# Designing a minibinder against an alphaproteobacterial methyltransferase

The target is a methyltransferase from Alphaproteobacteria, possibly a single domain of the protein.

Target sequence: MTLAAPGRDLAVPVGTGRNLALVARHYPKARLVGLDISSEMLRSAEAAIARAGAHERTLLGRADAAAFDPQRLFGEPGFDRVFISYSLSMIPDWERALTQALSVVEPGGALHVADFGQQERLPRWFRGGLRAWLAKFHVTPRAHLFDAGRRAALAHGGAVAEARLYRGYAWAMTISR

Starting binder, 63 residues in two helices: DDDDDDEEELINEMAKEMAASSSPQIAKVLAEKGFSPSFIKKFLKEFFKYIKFDLRFFALLLQ

The site includes a helical stretch from R18 to H26, another from W125 to F137, strand residues such as F83, H112 and L165, and loops bearing Y27, Y86, Y166 and Y169. Labels such as Y86 always denote target residues, while bare position numbers belong to the binder.

All structures and binding effects here are computed, not measured. Each design is compared with the reference, the best so far, and its replacements carry forward only if it becomes the new reference.

## 1. Positions 25, 29, 53 and 62

Replacing Q to F at position 25, V to E at 29, F to Y at 53 and L to S at 62 is predicted to strongly disfavor binding. No reliable pose emerges. Serine probably cannot fill leucine's place among L22, V23, H26, Y27 and F83, though any of the four could contribute.

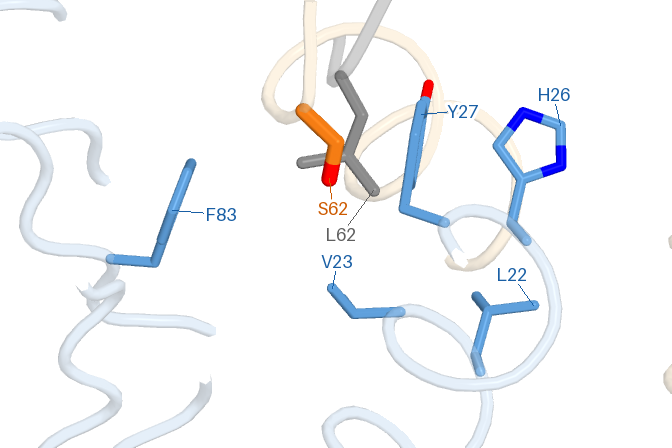
L to S at 62 beside L22, V23, H26, Y27 and F83, with the old side chain gray, the new orange and target residues blue. In every panel, a dashed line is a polar contact in that particular model; the text follows the consensus of the predictions, so the two can differ.

## 2. Positions 42 and 46

The variant with K to R at position 42 and E to K at 46 shows reduced predicted binding. Both still lie against W125, and 46 against F126, so the contacts do not explain the decline. The charge reversal at 46 may matter.

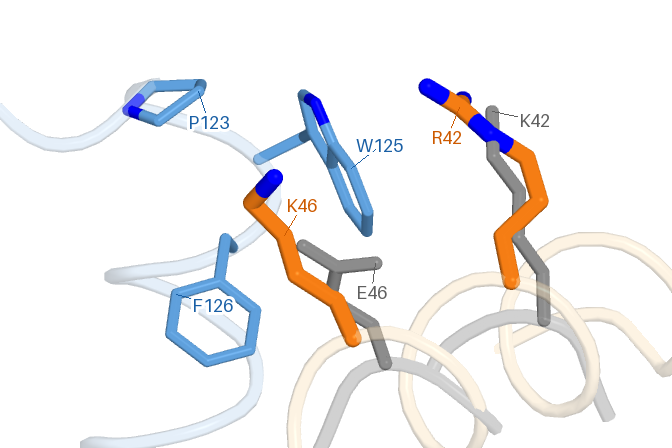
K to R at 42 and E to K at 46, near W125 and F126.

## 3. Positions 17, 42, 46 and 51

For E to W at position 17, K to V at 42, E to W at 46 and I to V at 51, the computed effect is very unfavorable. The binder's placement becomes uncertain. Short valine and bulky tryptophan may fit W125 less well than the flexible chains at 42 and 46.

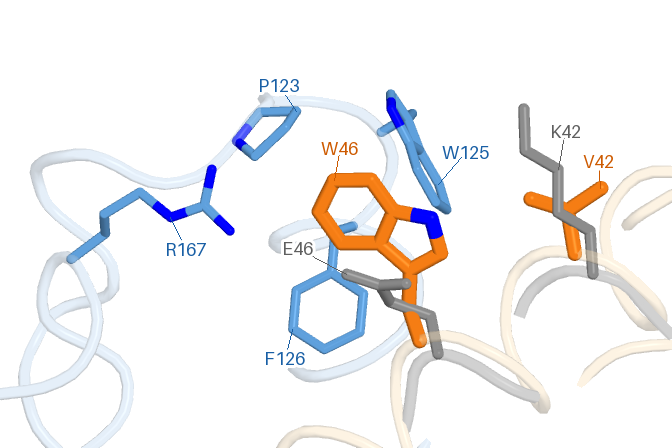
K to V at 42 and E to W at 46, near W125, F126 and R167.

## 4. Positions 7, 39, 61 and 62

E to S at position 7, F to S at 39, L to N at 61 and L to Y at 62 make a predicted loser. Positions 7 and 61 keep their partners, H26 and H112, but 39 lets go of W125 and G129. Tyrosine at 62 reaches D9, A30 and R81 while leaving L22, H26 and F83. New polar bonds to R167 apparently cannot offset the lost packing.

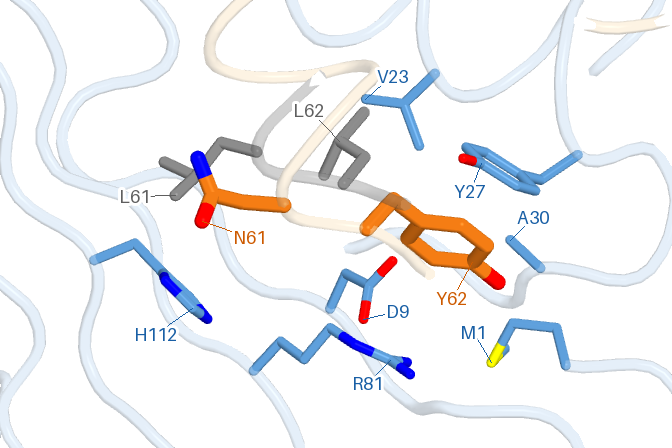
L to N at 61 and L to Y at 62, with V23, Y27, R81 and H112.

## 5. Positions 25, 26, 46 and 61

Under Q to N at position 25, I to M at 26, E to M at 46 and L to I at 61, the modelled interface becomes much weaker. No dependable pose remains to show why. In the reference, 25 and 26 both touch W133, so reshaping them together may disturb that fit.

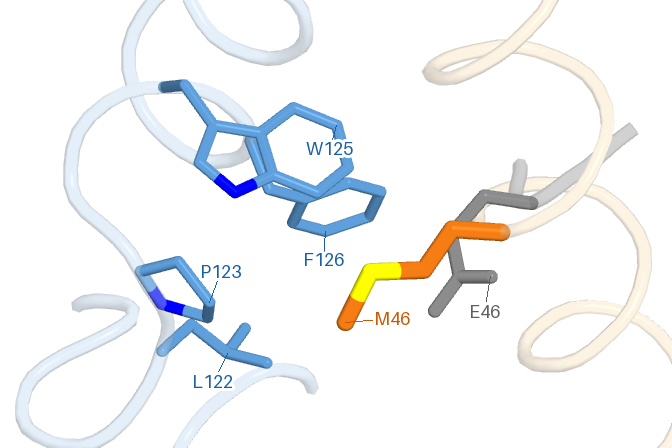
E to M at 46, beside L122, W125 and F126.

## 6. Positions 14, 26, 53 and 54

Together, M to D at position 14, I to W at 26, F to M at 53 and D to L at 54 are expected to hinder binding severely. The complex cannot be modelled with confidence. Leucine cannot make aspartate's hydrogen bond to Y86, and tryptophan at 26 may crowd W133.

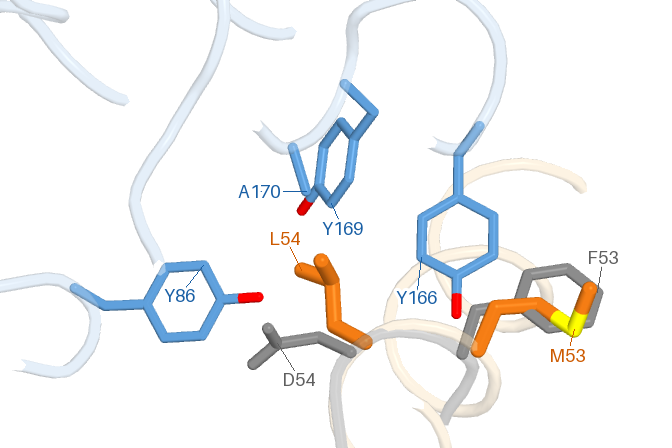
F to M at 53 and D to L at 54, near Y86, Y166 and Y169.

## 7. Positions 6 and 14

The design with D to G at position 6 and M to Q at 14 shows poorer predicted binding. Glutamine keeps methionine's contact with R18 and adds a hydrogen bond to its backbone, while glycine grazes R25. These contacts leave the result unexplained, although glycine can destabilize a helix.

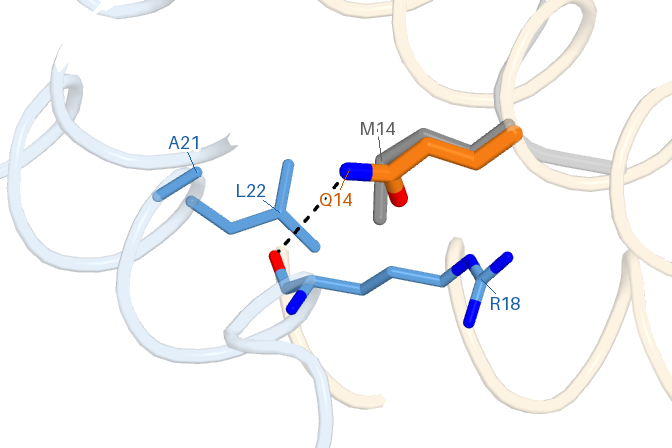
M to Q at 14, with R18, A21 and L22.

## 8. Positions 33 and 35

The predicted effect of K to S at position 33 and F to I at 35 is strongly unfavorable. No credible pose is found. Both original side chains rest on A132, and smaller ones may fail to reach it or to support the turn between the binder's helices.

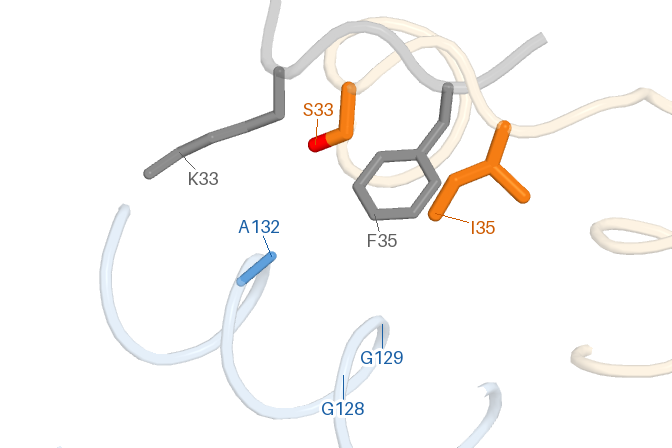
K to S at 33 and F to I at 35, near G128, G129 and A132.

## 9. Positions 18, 29, 42 and 43

M to W at position 18, V to E at 29, K to L at 42 and F to I at 43 lose heavily in the prediction. The pose is unresolved. The ring at 43 normally covers F126, G129 and L130, which isoleucine may not manage. As in design 1, position 29 also puts a charge where valine met W133 and K136.

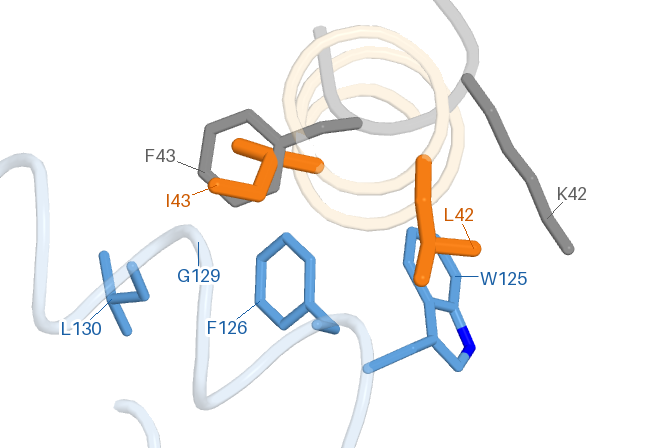
K to L at 42 and F to I at 43, overlaid on the earlier design's pose beside W125, F126, G129 and L130.

## 10. Positions 7, 35, 57 and 62

With E to M at position 7, F to L at 35, F to N at 57 and L to I at 62, the computed interface is far weaker. No trustworthy arrangement appears. Methionine gives up the hydrogen bond to H26, and polar asparagine seems ill suited to the ring's place on L165 and A172.

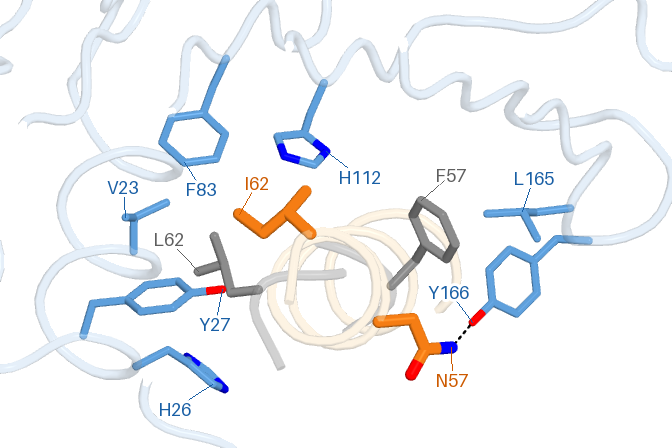
F to N at 57 and L to I at 62, with V23, Y27, F83 and L165.

## 11. Positions 46, 54, 57 and 58

Combining E to M at position 46, D to L at 54, F to L at 57 and F to T at 58 sharply disfavors predicted binding. Positions 46 and 57 keep their partners, but 54 loses its hydrogen bond to Y86. Threonine at 58 bonds to N19 yet no longer reaches V23 or F83, probably leaving a hydrophobic hollow underfilled.

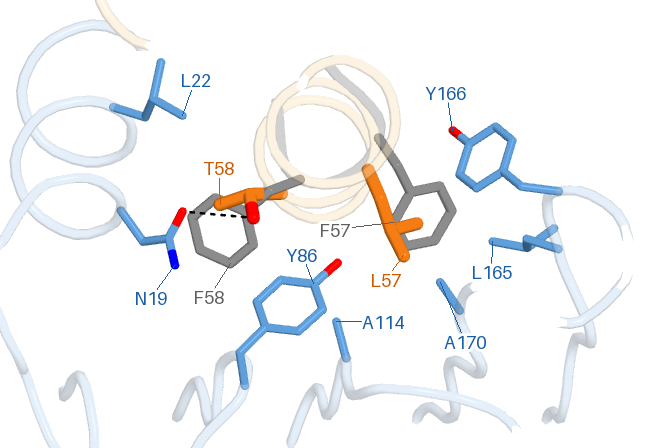
F to L at 57 and F to T at 58, with N19, L22, Y86 and L165.

## 12. Positions 53, 54, 55 and 63

The variant with F to L at position 53, D to S at 54, L to Y at 55 and Q to N at 63 shows improved predicted binding and becomes the reference. Leucine stays on Y166 and adds a backbone hydrogen bond. Serine preserves the bond to Y86 without a charge, tyrosine settles against R18, and asparagine bonds to H26. No single replacement can be credited.

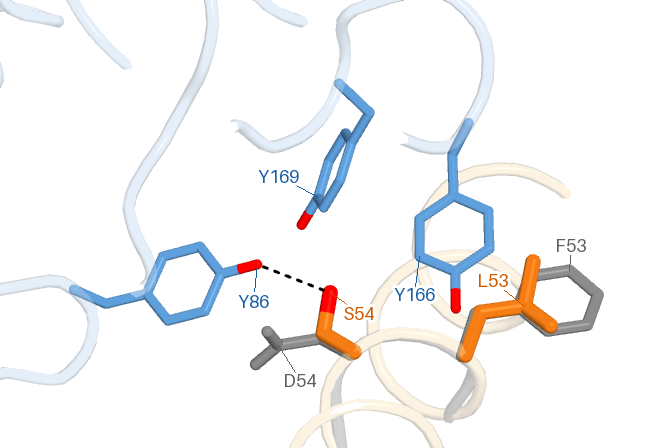
F to L at 53 and D to S at 54, near Y86, Y166 and Y169.

## 13. Positions 35 and 50

For F to Y at position 35 and Y to E at 50, the modelled effect is highly unfavorable. The binder has no convincing pose. Position 35 only brushes G128 and A132, so the likelier cause is a charge replacing the ring at 50 among L122, F126, Y166 and Y169.

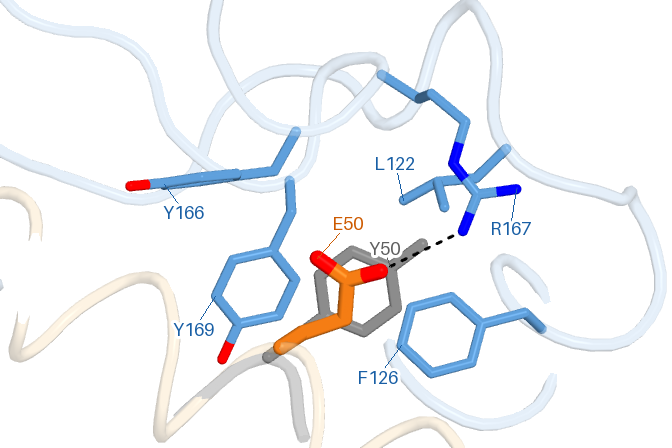
Y to E at 50, with L122, F126, Y166 and Y169.

## 14. Positions 19 and 59

A to V at position 19 and A to I at 59 make a predicted winner, and both enter the reference. Alanine at 59 only skimmed H26, whereas the larger isoleucine lies against L22, a plausible hydrophobic gain. Position 19 has no stable target contact before or after, so any contribution is probably indirect.

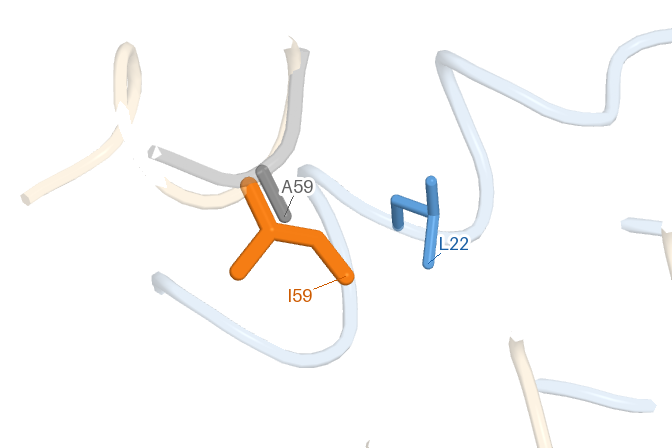
A to I at 59, beside L22.

## 15. Positions 25, 29, 50 and 57

Under Q to M at position 25, V to W at 29, Y to L at 50 and F to V at 57, the expected interface weakens greatly. Position 25 keeps F137, and 29 trades it for A132 and W133. Position 50 loses L122 and Y166, 57 loses A172, and other binder residues release G129. Shrinking both rings may cost more than several new polar bonds repay.

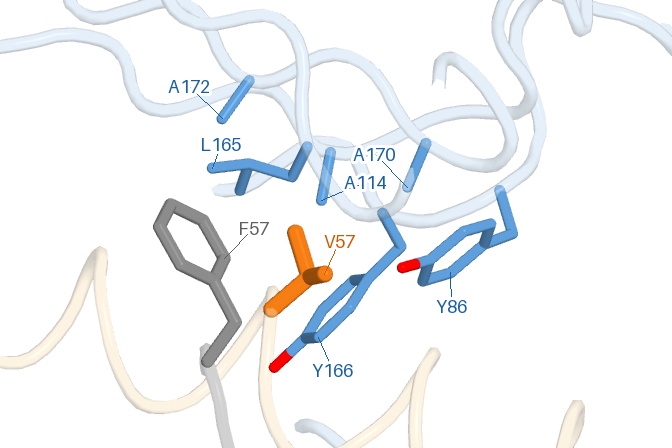
F to V at 57, with L165, Y166, A170 and A172.

## 16. Positions 35, 46, 54 and 57

Introducing F to W at position 35, E to Q at 46, S to W at 54 and F to L at 57 is predicted to impair binding greatly. No pose is well supported. Tryptophan may be too large for serine's spot beside Y86, and 57 again lacks its ring.

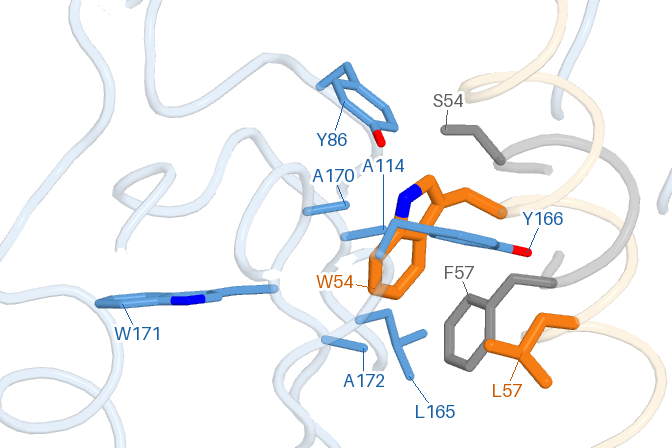
S to W at 54 and F to L at 57, with Y86, L165, Y166 and A172.

## 17. Positions 51 and 61

The design with I to V at position 51 and L to Q at 61 shows better predicted binding and becomes the reference. Valine, like isoleucine, just grazes Y169. Glutamine exchanges leucine's packing on H112 for light contact with H112 and T174. The contacts offer no clear reason, though a polar residue may suit this spot.

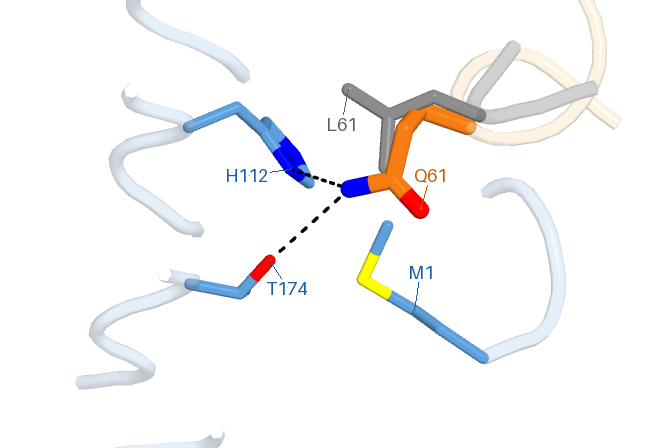
L to Q at 61, near H112 and T174.

## What the predictions favor

The best design combines the replacements from designs 12, 14 and 17. Its modelled interface is confident, and its predicted binding is far better than the start's.

Final sequence: DDDDDDEEELINEMAKEMVASSSPQIAKVLAEKGFSPSFIKKFLKEFFKYVKLSYRFFILQLN

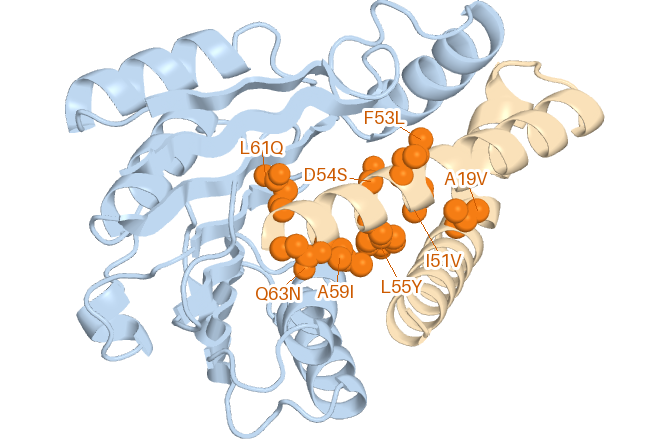
The final complex, with the target pale blue, the binder pale orange and side chains that differ from the start as orange spheres.

The predictions favor a hydrophobic face along the binder's second helix. Aromatic rings at 39, 43, 47 and 50 cover the surface around W125, F126, G129 and W133, with 50 extending to Y166 and Y169. F at 57 rests on L165 and A172, F at 58 and L at 62 meet V23 and F83, and I at 59 adds L22. From the first helix, positions 25, 26 and 29 hold the patch formed by W133, K136 and F137.

Polar residues fit at particular spots: a small hydrogen-bonding side chain at 54 for Y86, N at 63 for H26, and Q at 61. Position 53 accepts leucine, and tyrosine at 55 can lie against R18.

The models argue against shrinking the rings at 39, 43, 50, 57 and 58, putting charge at 29 or 50, adding bulk at 54, or replacing L at 62. Extra hydrogen bonds do not appear to make up for lost packing. Because every design changes several residues, these position-level preferences remain inferences.